A nanobody against an Echinicola HTH LytTR-type domain-containing protein

The surface this nanobody covers is an exposed strand, its flanking loops and a neighboring helix on an HTH LytTR-type domain-containing protein from Echinicola.

Target sequence: MKYLFLKNETEAANIPMDTILSLEVKDYYLSCHTVCGRDFSCSRVLNEIEGELPAHFVRINRNTIVNLRKVQLVNFKERTVYMNENLAYQMAIRRMKTIRNAINEYESDRHDFGR

Starting nanobody: QVQLQESGGGLVAAGGSLRLSCAASGNISSIAYMGWYRQAPGKERELVASINIFGRTNYADSVKGRFTISRDNAKNTVYLAMASLKPEDTAVYYCAASTFYRFGGEAYFSDFYDYWGQGTQVTVSS

In silico complex, binder last:
């Protein structure tokens, strides 16, 4: 199982990547949102974390990376990605082609190697 | 807005063939799925076939092996080739489009289709 290591001034955690819904920058802090609803916040830069993540983690705007394995629905008209009923993000207009290609590659190559 | 225009319906003898067409216009880049639904008198509208923007298809069990959905991206048109037609295929056939892409789904239900055509009648005589 792959893990993302995050730490802040008070805590450190190895977060199983299978539990990550999204990574979101708010007010200069990165929040890692997980399936259990608990968040881990740190001061890391999203570009640096993006390089540590597998290809099924996709940057959808300046502030947000989503785990395609956890996306339920995309509304292409409203450019909205739904992780669940309570968690959704807007895709940037300039990223739409890249995001569509990433979804197509994910769906075409979707096969759980080693599971 | 997306507009959908069906064509190709009509009367055909049992065992015959028809090809339905659905041309999409307007904001077609927002479309994630297109499909064909049918409604016979006194019955609920049911899925016949669907195709997504990546070319993946789905069919109702009652039409598998007889109907083929396909897409011409240059014309923004979806086709339903119907072969070995039976009287029970008699219905109004509706083209539909959805702007929602659902991960992991095999079949679409009509709960997220944003746009519908006016319908075209298919009548299969015995």
């Amino acid at each position: 199982m792959k893990y993302l290591f995050l730490k802040n001034e008070t805590e450190a955690a190895n977060i199983p990547m299978d539990t990550i819904l999204s990574l979101e920058v708010k007010d200069y802090y990165l929040s890692c949102h997980t399936v259990c609803g608990r968040d881990f916040s740190c001061s890391r830069v999203l570009n640096e974390i993006e390089g540590e993540l597998p290809a099924h983690f996709v940057r959808i705007n300046r502030n947000t990376i989503v785990n395609l394995r956890k996306v339920q629905l995309v509304n292409f008209k409203e450019r909205t990605v739904y992780m669940n009923e309570n968690l959704a993000y807007q895709m940037a207009i300039r990223r739409m082609k890249t995001i569509r290609n990433a979804i197509n590659e994910y769906e075409s190559d979707r096969h759980d190697f080693g599971r | 807005q997306v507009q959908l225009q069906e064509s190709g319906g009509g009367l055909v003898a049992a065992g015959g063939s028809l090809r339905l067409s659905c041309a999409a216009s307007g904001n077609i880049s927002s479309i994630a799925y297109m499909g064909w639904y049918r409604q016979a008198p006194g019955k609920e509208r049911e899925l016949v076939a669907s195709i997504n923007i990546f070319g993946r298809t789905n069919y109702a069990d009652s039409v598998k092996g007889r109907f083929t959905i396909s897409r011409d991206n240059a014309k923004n048109t979806v086709y339903l080739a119907m072969a070995s037609l039976k009287p029970e295929d008699t219905a109004v056939y509706y083209c539909a489009a959805s702007t929602f892409y659902r991960f992991g789904g095999e079949a679409y239900f009509s709960d997220f289709y944003d746009y519908w055509g006016q319908g075209t009648q298919v009548t299969v005589s015995s």

Numbering runs sequentially along each chain, without an antibody scheme. All substitutions are in the binder, and each design is compared with its parent, the best so far. Structures and binding changes alike come from a model's assessment of each interface, not from measurement.

The first design is S30D/R102N. In CDR1, S30 lies against target K77, while R102 in CDR3 rests on target L73. The pair is predicted to strengthen binding and is carried forward. Both contacts persist, and a backbone hydrogen bond from binder F103 to target R110 appears as one from binder S29 to target R100 disappears. Aspartate plausibly suits the nearby lysine, though neither substitution is tested alone.

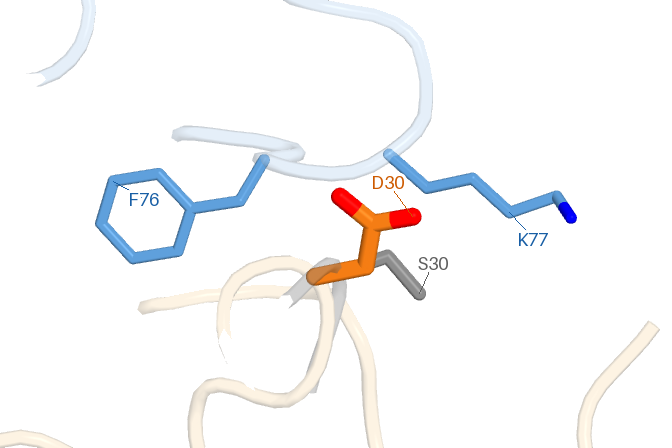
S30D beside target F76 and K77, with the old side chain gray, the new one orange and the target blue. Throughout, dashed lines are the polar contacts of just the one model drawn; the description keeps to bonds found in a majority of the models.

Next comes I53F/N102R/D111E/F112W. I53 in CDR2 only grazes target F76 and R100, N102 and more faintly F112 touch target L73, and D111 has no stable partner. This design ranks higher and becomes the parent. F53 settles against target F76, R100 and I103, R102 keeps target L73, and E111 and W112 make no lasting contact. The earlier hydrogen bond exchange reverses. The larger ring at 53 probably helps by filling space between loop and helix.

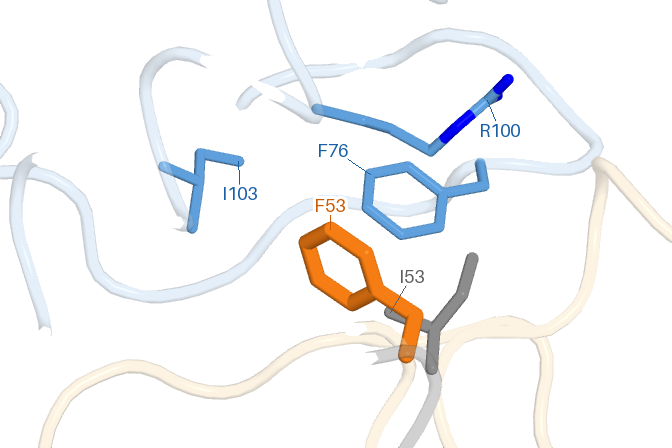
I53F with target F76, R100 and I103.

F100L/R102V changes two residues lying over target L73, with F100 also reaching target N75. It is predicted to be neutral, so the parent stays. L100 retains only target N75, and V102 just brushes target Q72 and L73, suggesting that close packing on target L73 is dispensable.

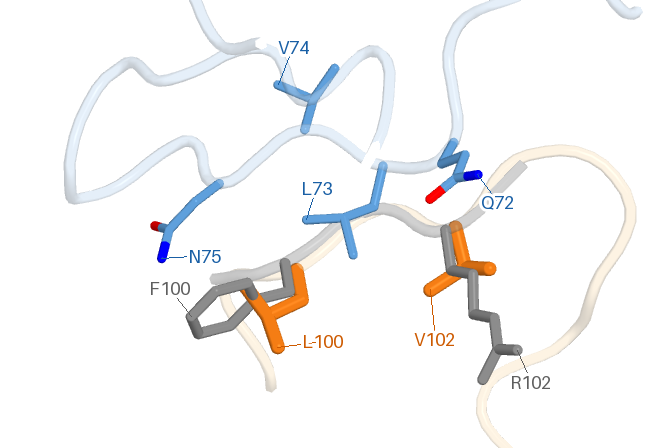
F100L/R102V along target Q72 to N75.

In D30S/N52T/F53I/W112F, D30 starts against target K77 and F53 against target F76, R100 and I103, while N52 and W112 have no consistent contact. The design scores below the parent. S30 still meets the lysine, but I53 reaches only target F76. Lost packing, lost charge or both could account for the drop.

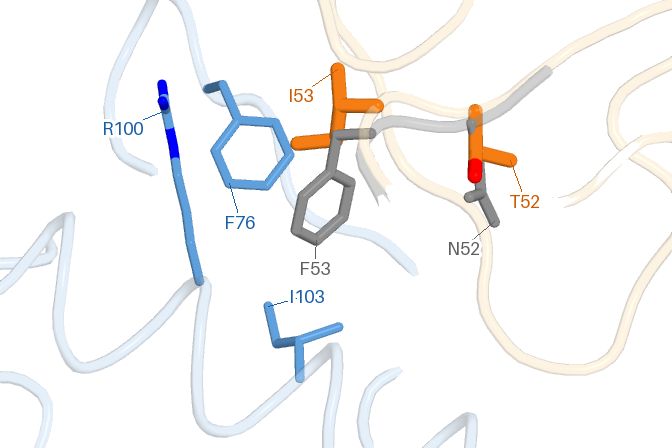
F53I and N52T with target F76, R100 and I103.

A32V/F100W/Y101G/F103D reaches into the middle of CDR3. A32 touches target F76, and F100 target L73 and N75. Y101 and F103 pair their backbones with target V74 and Q72; the tyrosine contacts target F76, I103 and E107, and the phenylalanine target L68, V71, I103 and Y106. The combination is computed to be highly unfavorable, and the model finds no reliable placement. Removing one ring and putting a charge in the other's nonpolar site is a likely cause.

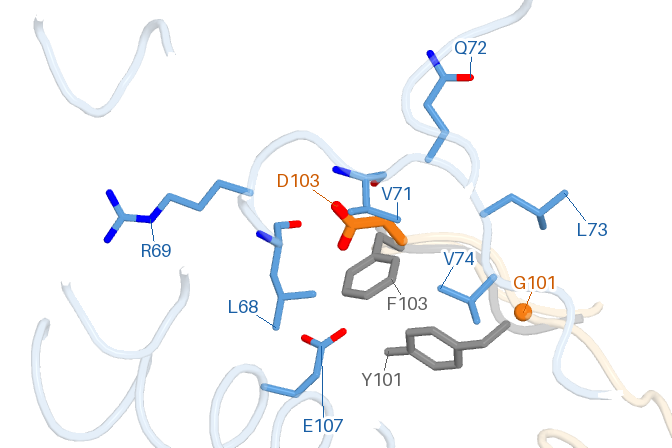
F103D and Y101G laid onto the parent's pose, near target L68, V71, V74 and E107.

D30F/F53E/T99Q/R102I alters the contacts of D30 and T99 with target K77, F53 with target F76, R100 and I103, and R102 with target L73. It ranks far lower. Q99 preserves the threonine's backbone bond to target F76, F30 moves to target F76, M96 and R100, and I102 skims the strand. E53 forms a salt bridge with target R100, which may be poor compensation for the nonpolar packing it gives up.

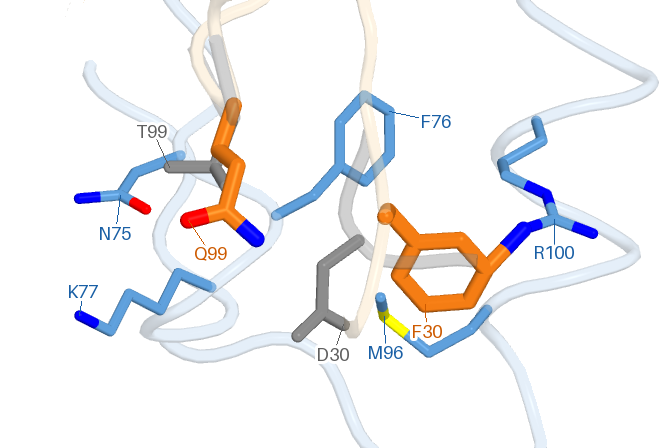
T99Q and D30F among target F76, K77, M96 and R100.

With D30Y/Y101M, the residues replaced are the aspartate beside target K77 and the tyrosine that hydrogen bonds to target E107. Binding is predicted to weaken greatly, with no trustworthy pose to inspect. Methionine offers neither ring nor hydroxyl, although the added bulk at 30 could also matter.

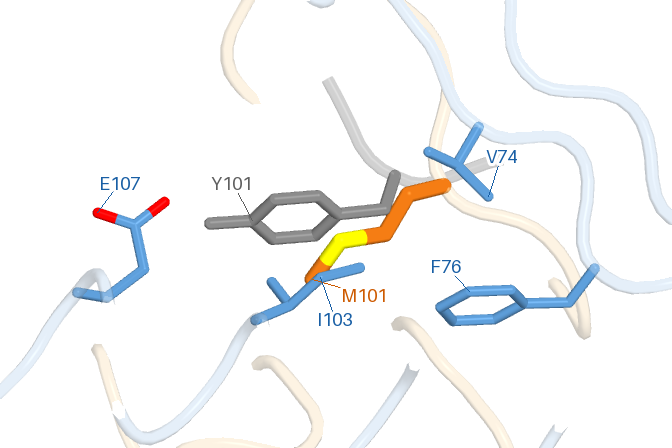
Y101M superimposed on the parent's pose, with target V74, F76, I103 and E107.

A32F/Y101V changes two neighbors of target F76, of which Y101 also meets target I103 and E107. The design scores far below the parent, and the binder shifts. V101 keeps the backbone bond but loses target E107, while F32 takes over target F76 and I103 from binder F53. A ring at 32 seems to crowd that neighbor without replacing the tyrosine.

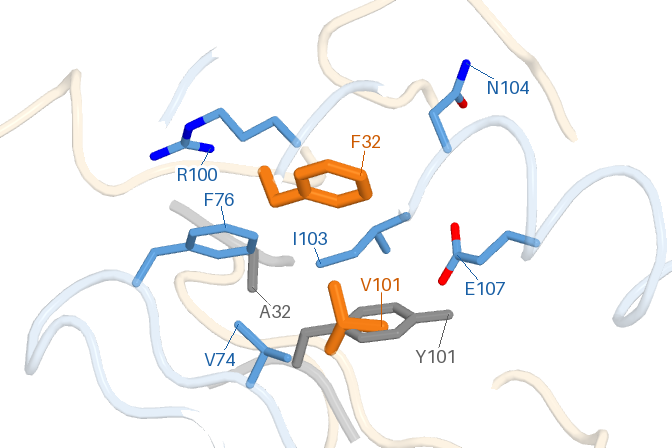
Y101V and A32F with target V74, F76, R100, I103 and E107.

In R102N/F103H, the arginine lies on target L73 and the phenylalanine among target L68, V71, I103 and Y106. The pair is predicted to be strongly deleterious, and its placement is uncertain. Since the first design tolerates N102, suspicion falls on histidine, whose polar ring probably suits this hydrophobic pocket poorly.

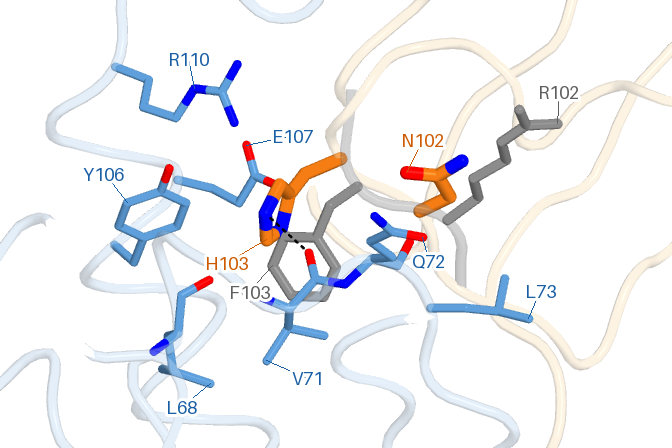
F103H and R102N with target L68, V71, L73 and Y106.

F53W/F54N changes adjacent CDR2 rings, F53 on target F76, R100 and I103, and F54 on target N104 and E107. It ranks much lower. W53 keeps its partners and adds target N104, while N54 hydrogen bonds to that same residue but leaves target E107. The new bond may not repay the lost ring, or tryptophan may fit too tightly.

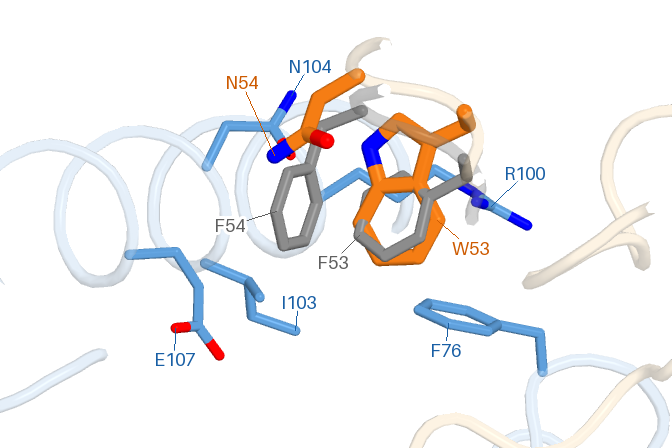
F53W/F54N against target F76, R100, I103, N104 and E107.

T99V/F103I acts at both ends of the paired CDR3 segment, where T99 bonds to the backbone of target F76 and F103 to that of target Q72. The result is computed to be very unfavorable, and no dependable pose emerges. Branched isoleucine might fill the pocket badly, but loss of the threonine hydroxyl cannot be excluded.

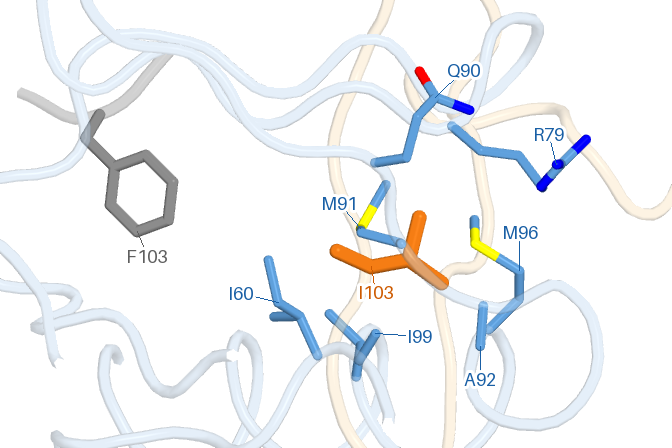
F103I overlaid on the parent's pose, with target I60, R79, M91 and M96 among the residues drawn.

D30Y/I31F/F53V/F54R spans CDR1 and CDR2. D30 touches target K77, I31 grazes target F76, and the two rings cover the target helix from R100 to E107. Predicted binding weakens sharply, leaving the complex poorly defined. Losing both rings is a plausible cause, though the bulkier CDR1 may contribute.

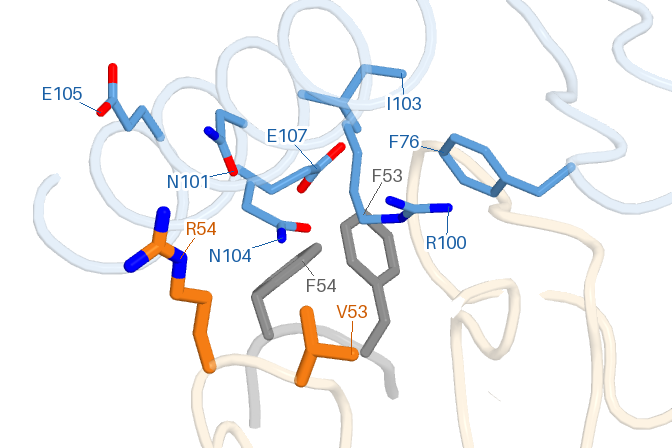
F54R and F53V near target F76, R100, N104 and E107.

In S29D/D30S/T99V/F103L, the S29 backbone initially bonds to target R100, D30 and T99 flank target K77, and F103 occupies its pocket. This design also falls far below the parent, without a convincing pose. It shares T99V and loss of the ring with T99V/F103I, so those effects remain entangled.

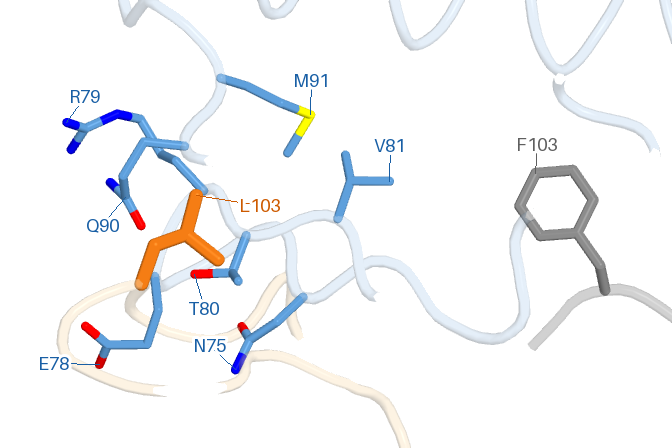
F103L placed on the parent's pose, with target N75, R79, V81 and M91 among the residues drawn.

D30H/F100E replaces the aspartate at target K77 and the ring over target L73 and N75. It is predicted to be severely deleterious, and the model cannot settle the binder. Given that leucine is tolerated at 100, a charge there may be the difficulty, perhaps compounded by losing the acid at 30.

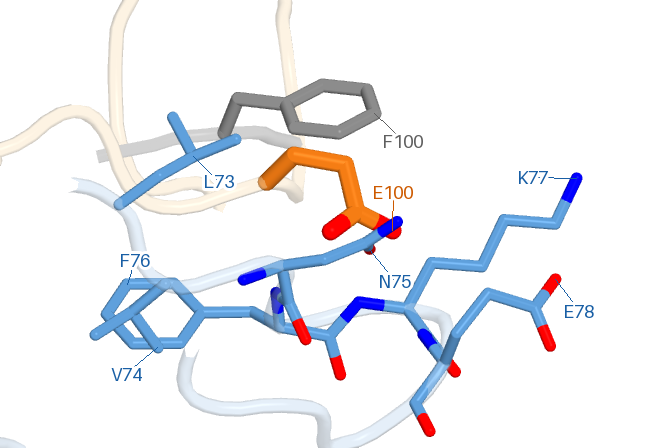
F100E set onto the parent's pose, along target L73 to E78.

N52T/G105S changes a CDR2 and a CDR3 residue, neither in steady contact with the target. The design ranks higher and becomes the parent. The new side chains also lack stable contacts, but binder R56 gains a hydrogen bond to the backbone of target E107, and binder Y101 eases off target F76. The contacts offer no direct explanation; a change in loop shape is possible.

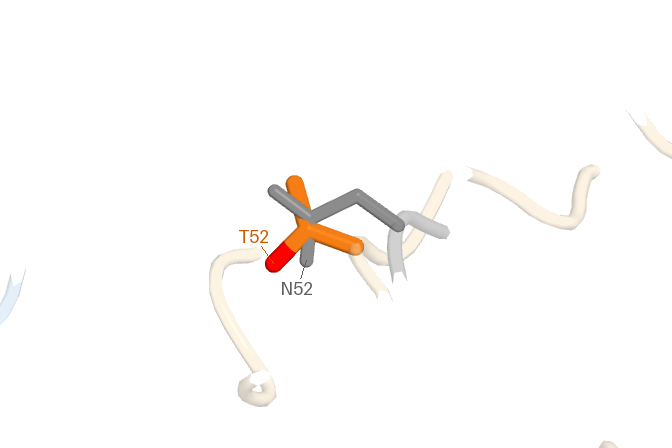
N52T, with no target residue near enough to draw.

F54Y/R56K/T99A/F100Y follows. F54 rests on target N104 and E107, R56 makes a salt bridge with target E107 and touches target H111, and T99 and F100 lie along target L73 to K77. The set is computed to be strongly unfavorable. Y54 and A99 keep their contacts and Y100 adds a hydrogen bond to target N75, but K56 disengages and binder Y115 loses its bond to target K77. Lysine probably cannot reproduce arginine's reach and bonding, though it is not tested alone.

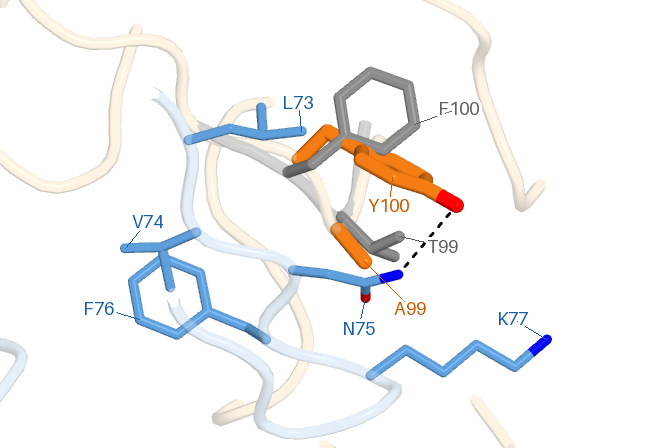
T99A and F100Y beside target L73 to K77.

D30S/F103L changes the neighbor of target K77 and the ring now contacting target V71, Q72, V74, I103 and Y106. It scores far below the parent. S30 still touches the lysine, and L103 keeps the backbone bond but packs only against target V71 and Y106. Binder R56 and Y115 also lose hydrogen bonds. Because D30S appears earlier in a milder loss, an underfilled pocket is the likelier main cause.

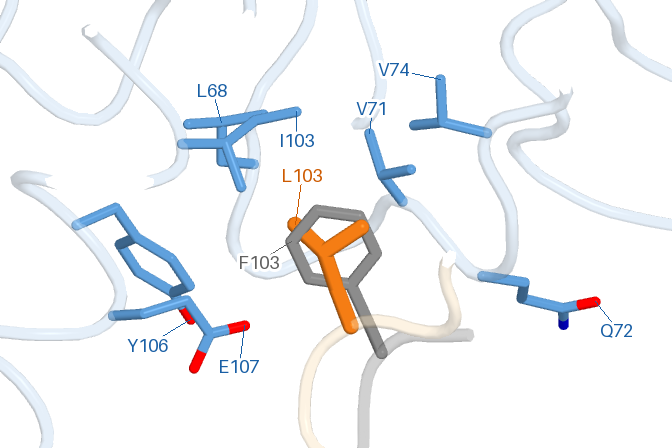
F103L with target V71, Q72, V74, I103 and Y106.

The best design overall is the one produced by N52T/G105S. It carries S30D/N52T/I53F/G105S/D111E/F112W, ranks far higher than the start and has a confidently predicted interface.

Final sequence: QVQLQESGGGLVAAGGSLRLSCAASGNISDIAYMGWYRQAPGKERELVASITFFGRTNYADSVKGRFTISRDNAKNTVYLAMASLKPEDTAVYYCAASTFYRFGSEAYFSEWYDYWGQGTQVTVSS

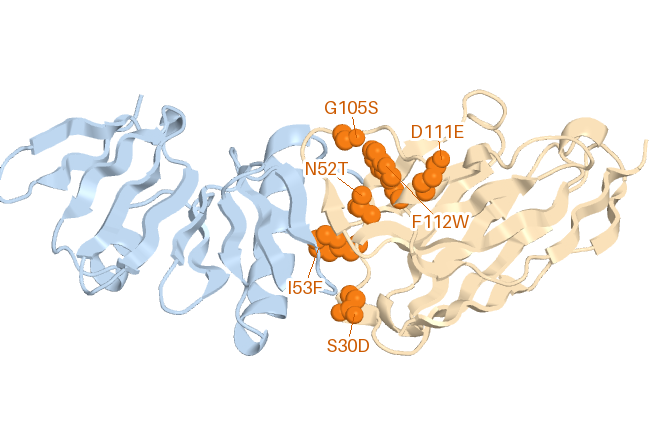
The whole final complex, with the target pale blue, the binder pale orange and side chains that differ from the start as orange spheres.

The predictions favor a CDR3 whose backbone pairs with target F76, V74 and Q72 through binder positions 99, 101 and 103. On that frame, they favor tyrosine at 101 to reach target E107 and phenylalanine at 103 to fill the pocket by target V71, I103 and Y106. In CDR2, phenylalanines at 53 and 54 cover the helix and R56 engages target E107. In CDR1, a small residue at 32 and an aspartate at 30, beside target K77, appear suitable.

Binder position 102 looks permissive, and 100 accepts leucine. The changes to avoid are loss of the rings at 53, 54, 101 and 103, bulk at 30 or 32, acids at 53, 100 or 103, and probably lysine at 56. Since every design combines substitutions, each of these preferences remains an inference.